Side-chain swaps in a nanobody against ribosomal protein uL30

Our target is the large ribosomal subunit protein uL30 from Chloroflexota: MSSNKPETEHEVPAMDGINGPRLRVTLVKSPTKFNERQKRTVRALGLRHMHQTVEHVDGPVARGMVAKVAHLVEVEEVK

Our starting binder is this nanobody: DVQLQASGGGSVQAGGSLRLSCVASQNISSLYAIGWYRQVPGSQRERVALISSNGTDYAGSVEGRFTISRDNAKNSIYLQMNNLKPEDSAVYYCRALGPPIYWGQGTQVTVSS

Structure prediction before any mutation:
């Protein structure tokens, strides 16, 4: 079962989680003064507390979430 | 892939000003955010300014003195640093937050009292 990201056949999500790089995301600014969409994105990242760090598989979903709240987080790539 | 070149560092007296530039190899309007960071030897990098679709953000230690801006026509991001203090001495880096996340080369800023 298989592929279609940018190219091709079917992409199978199972392979992405095994060998893919990760994003390490840390909450560095309080979301309290920001709109509900941004607060929801912080929660969807799994960030509940100031200075909490979480990891996500590096992919379009994680990067899209980070982009929406770039002003609230610090991001590191983990290879 | 994104390449970033930072320049504009140098030595100034306290109270002086410098303008740092960071030129991107591709269209900066496609980046999610761009920031300026600084590092003193023996410390971790500190974010001092960020520009994103949500506007600008500054560290408290530089607010009111530093201004981040961008010029999409020149694919450039700037950090205007005014009223410089000796504690602002550091290597300054620009960083793109987009696919990919990438660090530029650093530029040394030295502020003499």
């Amino acid at each position: 079962m298989s592929s279609n990201k940018p190219e091709t056949e079917h992409e199978v999500p199972a392979m992405d989680g095994i060998n893919g790089p990760r994003l390490r995301v840390t909450l560095v600014k309080s979301p309290t003064k920001f709109n509900e969409r941004q607060k929801r994105t912080v929660r969807a990242l799994g960030l509940r507390h100031m200075h909490q760090t979480v990891e996500h598989v590096d992919g379009p979903v994680a990067r899209g979430m980070v982009a929406k709240v770039a002003h609230l987080v610090e991001v590191e790539e983990v290879k | 892939d994104v390449q970033l070149q930072a320049s504009g560092g140098g030595s100034v007296q306290a109270g002086g000003s410098l303008r740092l530039s960071c030129v991107a190899s591709q269209n900066i309007s496609s980046l999610y955010a761009i920031g300026w960071y600084r590092q003193v030897p023996g410390s971790q990098r500190e974010r001092v300014a960020l520009i994103s679709s949500n506007g600008t953000d500054y560290a408290g230690s530089v607010e009111g003195r530093f201004t981040i801006s961008r010029d999409n026509a020149k694919n450039s991001i700037y950090l205007q640093m005014n009223n410089l203090k000796p504690e602002d001495s550091a290597v300054y880096y620009c960083r793109a937050l987009g696919p990919p996340i990438y660090w530029g080369q650093g530029t040394q800023v030295t502020v003499s009292s």

The site brings together helical residues of the target (Gln38, Arg63, Ala67, Lys68, Ala70 and His71), a strand running from Val73 to Glu77, and the loop residues Val28 and Lys29. Every structure and binding outcome I describe is computed rather than measured. Numbering runs sequentially along each chain, with no antibody scheme.

At the start, the nanobody's CDR1 rests Tyr32 against the target's Arg63 and Ala67. Its CDR2 meets Lys29, Gln38 and His71, and its CDR3 reaches Arg63 and the strand. The binder's framework joins in too: Tyr37 hydrogen-bonds to the target's Glu74, and Arg47 forms a salt bridge with it. Each design is built on the best so far, which I call the current lead, and every swap is in the binder.

1. The binder with Asn54His/Ile101Arg is predicted to bind less avidly than the current lead. Asn54, in CDR2, hydrogen-bonds to the target's Gln38 and His71, while Ile101, in CDR3, lies against the target's Val75 and Glu77. Arginine might seem a natural partner for that glutamate, but the variant cannot be placed reliably, and we cannot tell which swap is responsible.

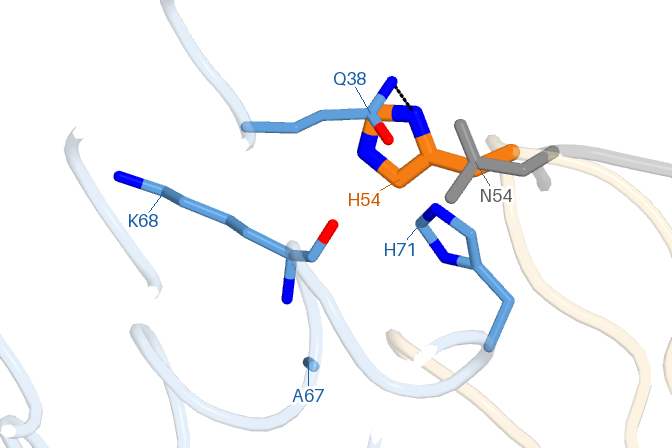
Asn54His beside the target's Gln38, Ala67, Lys68 and His71, with the old side chain gray, the new one orange and target residues blue. In every panel, a dashed line is a polar contact in that particular model; only those that persist from model to model count as bonds in the text.

2. If Pro99Met is made, the binder should bind about equally well. Pro99, in CDR3, only grazes the target's Arg63, and the longer methionine does no more. Nearby, the binder's Pro100 gains packing against the target's Glu77 as Ile101 loses it, and Asn54 gives up its hydrogen bond to Gln38. We keep the starting design.

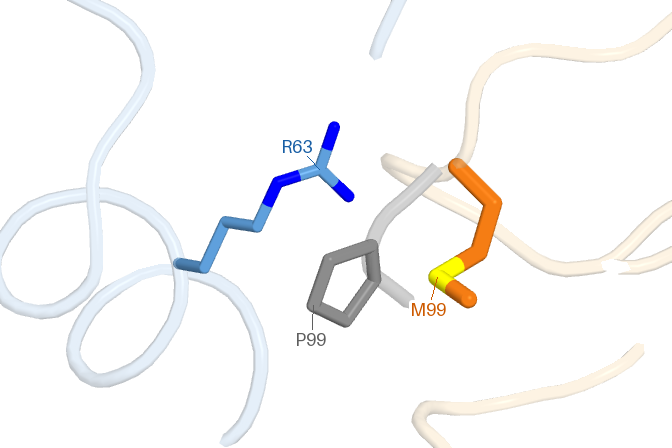
Pro99Met near the target's Arg63, with the old binder laid onto the new pose.

3. If I had to sum up the prediction for Asp57Gln/Pro99Ile in a word, it would be worse. Asp57, in CDR2, forms a salt bridge with the target's Lys29, which neutral glutamine cannot do. That is a plausible cost, but position 99 changes too, and there is no dependable model of the complex to consult.

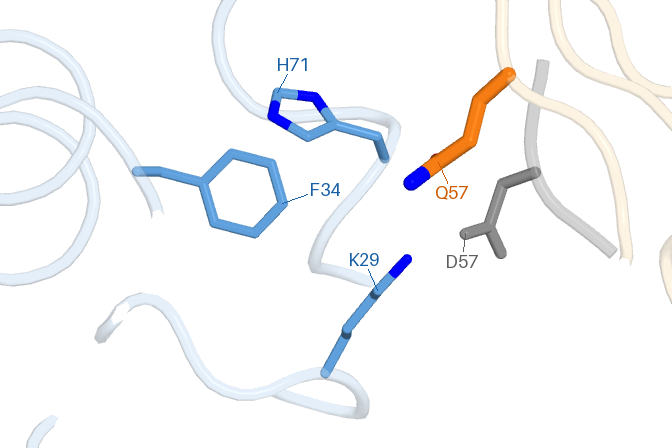
Asp57Gln with the target's Lys29, Phe34 and His71.

4. Of the two, the current lead and the Pro99Ile/Ile101Thr variant, neither is the clearly better predicted binder. Ile99 makes a backbone hydrogen bond to the target's Arg63. Thr101 trades isoleucine's packing for a side-chain hydrogen bond to Glu77, keeping the backbone one. The binder's Leu97 also engages the target's Arg63 and Val66, but Tyr32 and Tyr37 lose some packing, and Arg95 loses its salt bridge to Glu74. Gains and losses seem to cancel, and the lead stays.

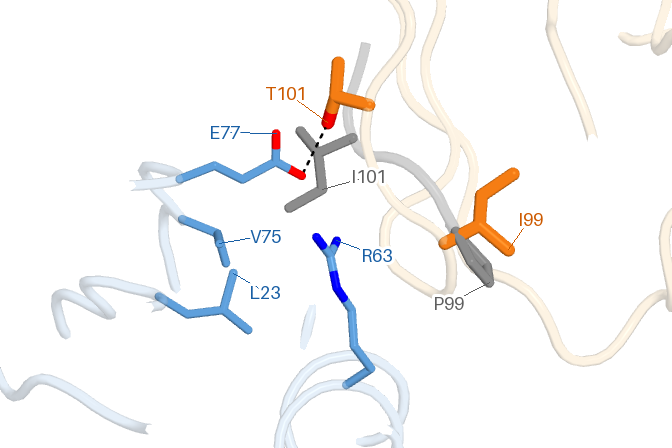
Pro99Ile/Ile101Thr with the target's Leu23, Arg63, Val75 and Glu77.

5. Following Pro99Ser, predicted affinity for the target increases. Serine, like proline, only brushes the target's Arg63, so the contacts do not explain the gain. Removing the proline ring frees the backbone, but methionine does that too without benefit, so perhaps a small polar residue suits this spot. Ser99 goes into the current lead.

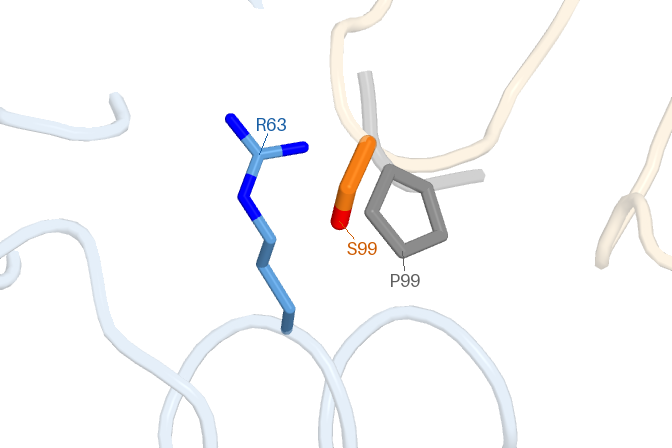
Pro99Ser near the target's Arg63.

6. With Ile101Thr alone, the binder should bind less avidly than the current lead, and its position on the target becomes uncertain. Threonine is shorter and more polar than isoleucine, and may cover the target's Val75 and the stem of Glu77 less well. The same swap is tolerated alongside Ile99 in design 4, so its cost seems to depend on the rest of the loop.

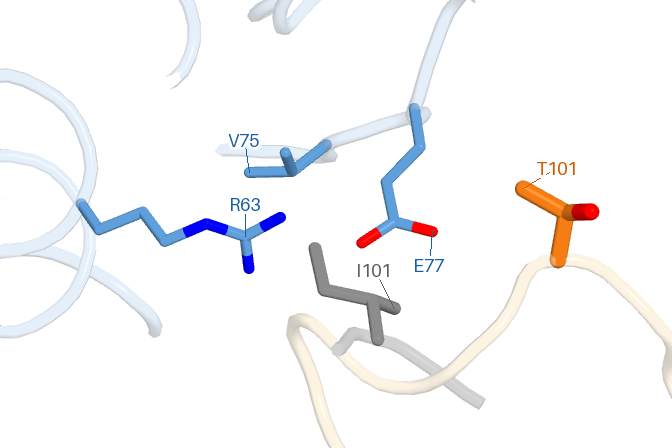
Ile101Thr with the target's Arg63, Val75 and Glu77, the variant laid onto the earlier design's pose.

7. If Asn54Ser/Asp57Tyr is made, we expect the binder to bind worse. In the current lead, Asn54 hydrogen-bonds to the target's Gln38, His71 and Lys68 backbone, and the shorter serine keeps only the Lys68 bond. Tyr57 leans on His71 but abandons the salt bridge to Lys29, and the binder's Ile101 comes away from Val75. Either swap could account for the decline.

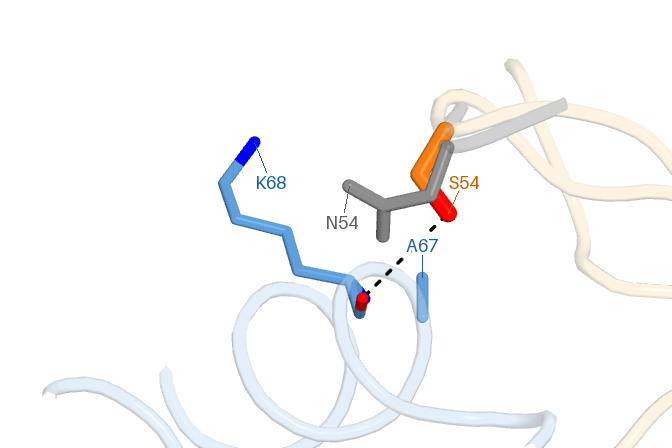
Asn54Ser beside the target's Ala67 and Lys68, with the old binder laid onto the new pose.

8. In a word, the forecast for Asn54Glu/Pro100Ser is better. Glu54 keeps the hydrogen bond to the target's Gln38 and the packing against His71, though not asparagine's other bonds. In CDR3, where Pro100 only skims the target, serine offers a hydrogen bond to Glu77. The binder's Ser99 also gains a backbone bond to Arg63, and Ile101 extends its contact to Glu76. We cannot yet divide the credit, and both swaps enter the current lead.

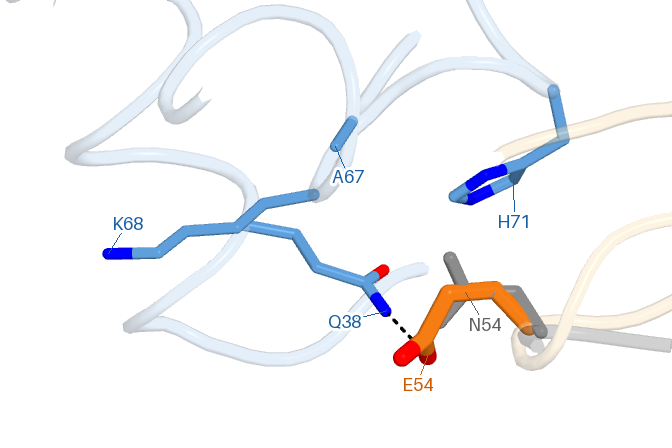
Asn54Glu with the target's Gln38, Ala67, Lys68 and His71.

9. Between the current lead and the Leu97Glu variant, the better predicted binder is the lead. Leu97, in CDR3, sits lightly by the target's Arg63 and Val66. Glutamate finds no salt bridge with that arginine and instead hovers near Val66, Ala70 and Val75, probably poor company for a charge. The binder also loses Glu54's bond to Gln38, Gly98's bond to Arg63 and Asp57's packing against Lys29.

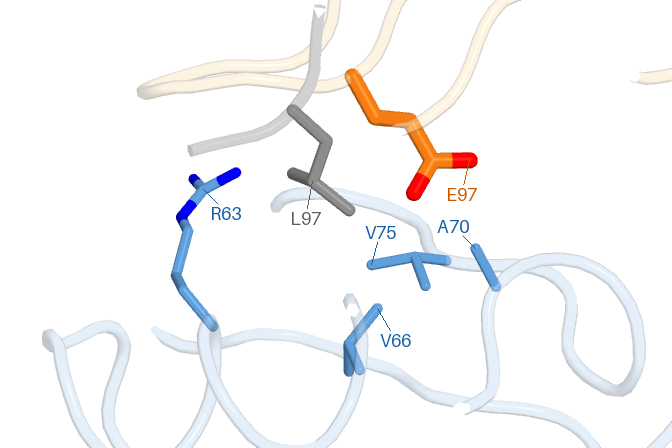
Leu97Glu among the target's Arg63, Val66, Ala70 and Val75.

10. After Leu50Asn/Arg95Ala, computed affinity falls sharply. Leu50, in CDR2, rests against the target's His71. Arg95, in CDR3, forms a salt bridge with Glu74 and a hydrogen bond to the Val75 backbone. Asparagine offers less hydrophobic surface, and alanine can replace neither of arginine's bonds. No trustworthy pose emerges, and the two effects cannot be separated.

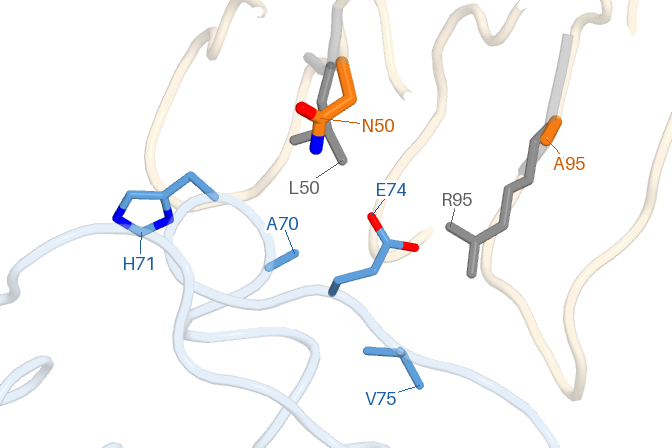
Leu50Asn/Arg95Ala with the target's Ala70, His71, Glu74 and Val75, the variant laid onto the earlier design's pose.

11. The binder with Leu50Phe/Ile101Pro should bind far less avidly than the current lead. Ile101 lies along the target's Val75, Glu76 and Glu77 and hydrogen-bonds to Glu77 through its backbone. Proline has no backbone NH to donate, and phenylalanine may be too bulky for leucine's place beside His71. With no reliable structure, both explanations remain guesses.

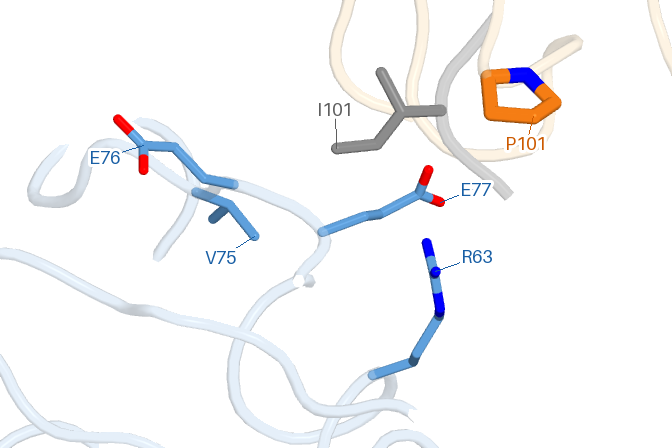
Ile101Pro with the target's Arg63, Val75, Glu76 and Glu77, the variant laid onto the earlier design's pose.

12. If Ser100Gly is made, the binder is predicted to bind worse. Serine's hydrogen bond to the target's Glu77 disappears, leaving glycine only faintly in touch with Arg63 and Glu77. No other contact changes, which suggests that the hydroxyl earns its place, although glycine's extra flexibility may also cost something.

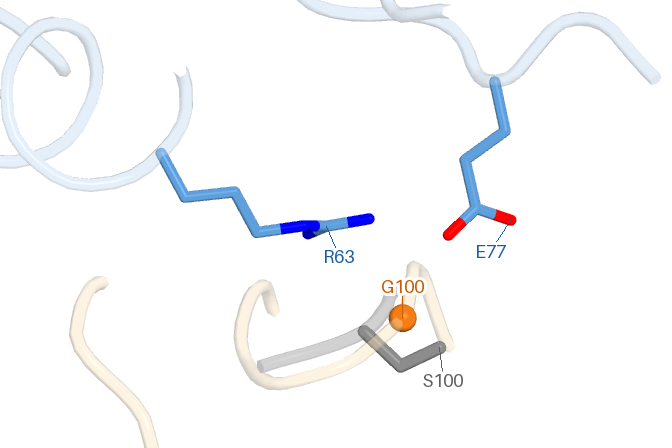
Ser100Gly near the target's Arg63 and Glu77.

13. My short summary of the prediction for Leu97Tyr is much worse. Tyrosine makes more contact than leucine, pressing against the target's Arg63, Val66 and Val75 and hydrogen-bonding to the Arg63 backbone. The only loss is the backbone bond from the binder's Ser99 to Arg63, which hardly explains so large a drop. Perhaps the ring strains the loop; in any case, added contact does not guarantee a better design.

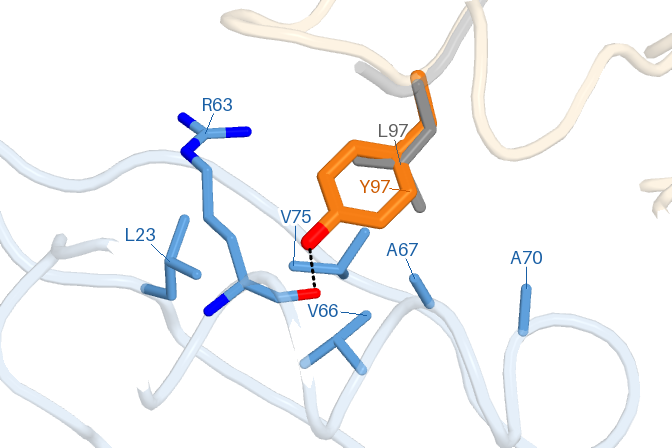
Leu97Tyr with the target's Leu23, Arg63, Val66, Ala67, Ala70 and Val75.

14. Set the current lead against the Ala33Leu/Gly98Ser variant, and the lead is the better predicted binder by a wide margin. Ala33, in CDR1, just reaches the target's Ala70, and Gly98, in CDR3, makes a backbone hydrogen bond to Arg63. Both swaps add bulk where there may be little room, but the variant finds no convincing placement, and neither can be singled out.

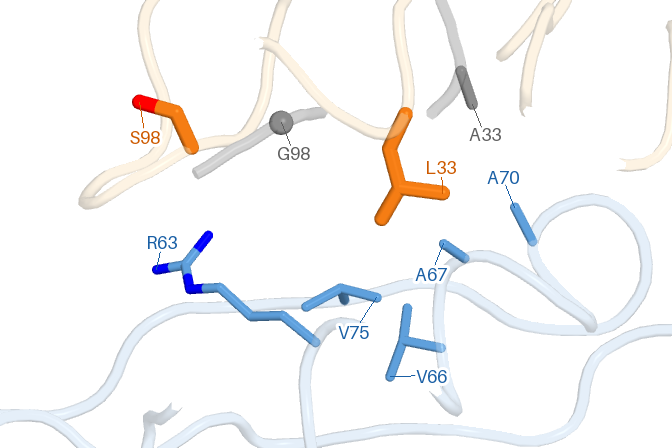
Ala33Leu/Gly98Ser with the target's Arg63, Val66, Ala67, Ala70 and Val75.

15. With Arg95Phe, modelled affinity decreases steeply, and the binding geometry is left unresolved. Here Arg95 changes alone. Phenylalanine is large, but it can neither pair with the charge of the target's Glu74 nor hydrogen-bond to the Val75 backbone. I infer that this position needs arginine's polar, charged tip, which also fits the alanine result in design 10.

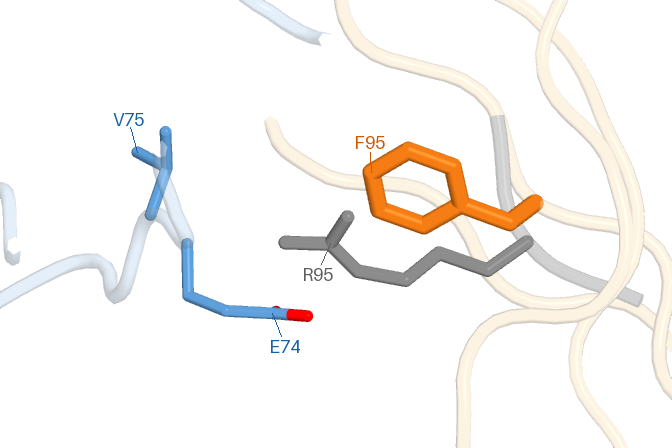
Arg95Phe beside the target's Glu74 and Val75.

16. The binder with Ser52Phe should bind about as avidly as the current lead. Ser52, in CDR2, scarcely reaches the target's Ala70 and His71, whereas phenylalanine settles against both. The binder's Asp57 shifts its packing from Lys29 to His71, and Glu54 loses its hold on Gln38 and His71. The ring seems to gain contact at a neighbor's expense, and we keep Ser52.

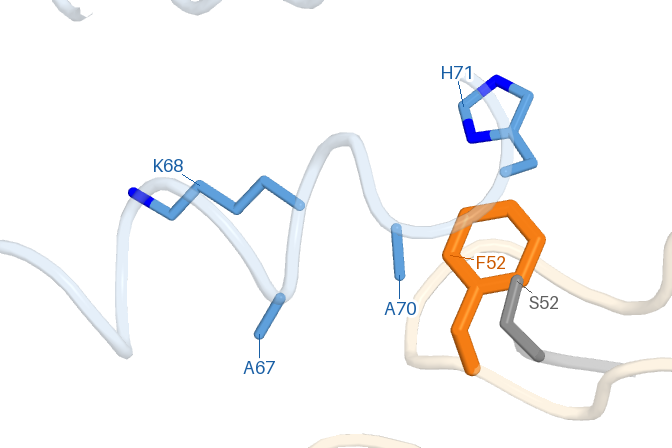
Ser52Phe with the target's Ala67, Lys68, Ala70 and His71.

17. If Glu54Gly/Ser100Pro is made, we expect the binder to bind far worse. Gly54 makes backbone hydrogen bonds to the target's Gln38 and His71 but has no side chain to pack. Pro100 gives up the hydrogen bond to Glu77, and the binder's Ser99 and Ile101 lose the contacts they gained in design 8. That hints that position 100 helps arrange its neighbors, though Gly54 may share the blame.

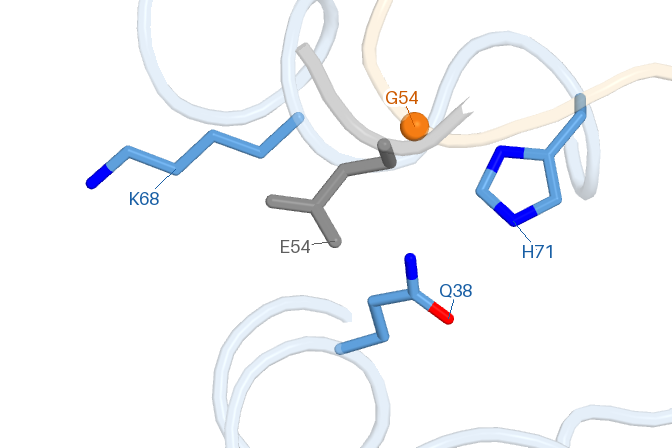
Glu54Gly with the target's Gln38, Lys68 and His71.

18. One word for the computed effect of Glu54Asp is worse. The charge is the same, but the side chain is a carbon shorter. It loses the hydrogen bond to the target's Gln38 and the packing against His71, making only glancing contact there and with Ala67 and Lys68. New packing between the binder's Asp57 and His71 does not compensate. Negative charge alone is apparently not enough here.

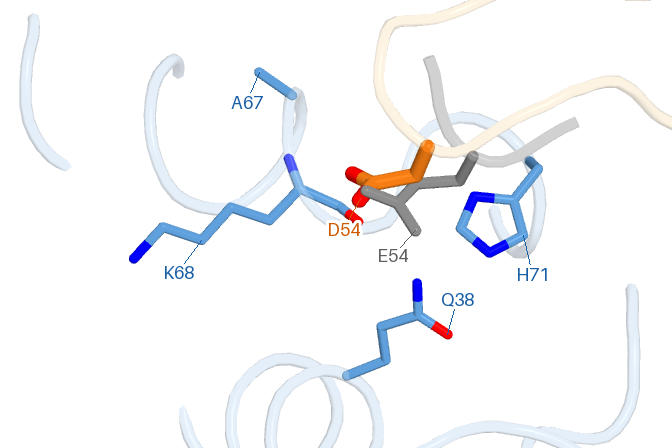
Glu54Asp near the target's Gln38, Ala67, Lys68 and His71.

19. Of the current lead and the Glu54Tyr variant, the better predicted binder is the variant. Tyrosine reaches the target's Gln38 through a backbone hydrogen bond and, leaving His71, lies against Ala67 and Lys68. An aromatic ring plausibly suits alanine's methyl group and lysine's long hydrocarbon stem. The binder's Asp57 picks up packing against His71, and Tyr58 adds a backbone hydrogen bond to Lys29. Tyr54 joins the current lead.

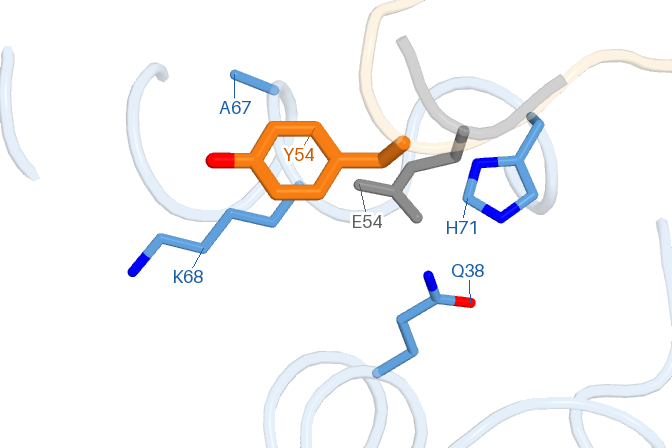
Glu54Tyr with the target's Gln38, Ala67, Lys68 and His71.

That makes design 19 the best overall. It differs from the start by Asn54Tyr/Pro99Ser/Pro100Ser and is predicted to bind far better, with moderate confidence in the modelled interface.

Here is its sequence: DVQLQASGGGSVQAGGSLRLSCVASQNISSLYAIGWYRQVPGSQRERVALISSYGTDYAGSVEGRFTISRDNAKNSIYLQMNNLKPEDSAVYYCRALGSSIYWGQGTQVTVSS

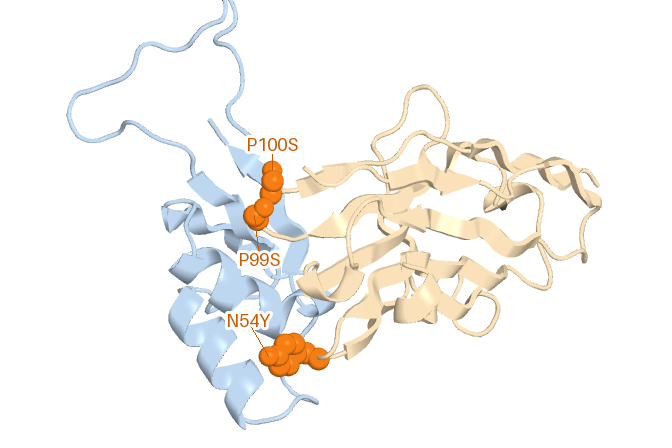
The whole final complex, with the target pale blue, the binder pale orange and the side chains that differ from the start as orange spheres.

So what does this target want from a binder? Along its strand, the predictions favor arginine at binder position 95, meeting Glu74 and the Val75 backbone. The binder's Tyr37 and Arg47 also engage Glu74, though neither is tested by a swap. Further along, the favored choices are serine at 100, to hydrogen-bond with Glu77, and isoleucine at 101, to lie against the strand. Near the target's Arg63, they are serine at 99 and the original Leu97 and Gly98.

On the CDR2 side, the predictions favor tyrosine at 54, covering the target's Ala67 and Lys68. They also support keeping Leu50 against His71 and Asp57 paired with Lys29, although those residues, like Ala33 and Gly98, change only in paired swaps.

The predictions argue against losing the arginine at 95, putting glutamate or tyrosine at 97, removing the hydroxyl at 100, or using aspartate at 54. Extra bulk at 52 or 99 brings no clear computed benefit, so judge each new contact together with what its neighbors give up.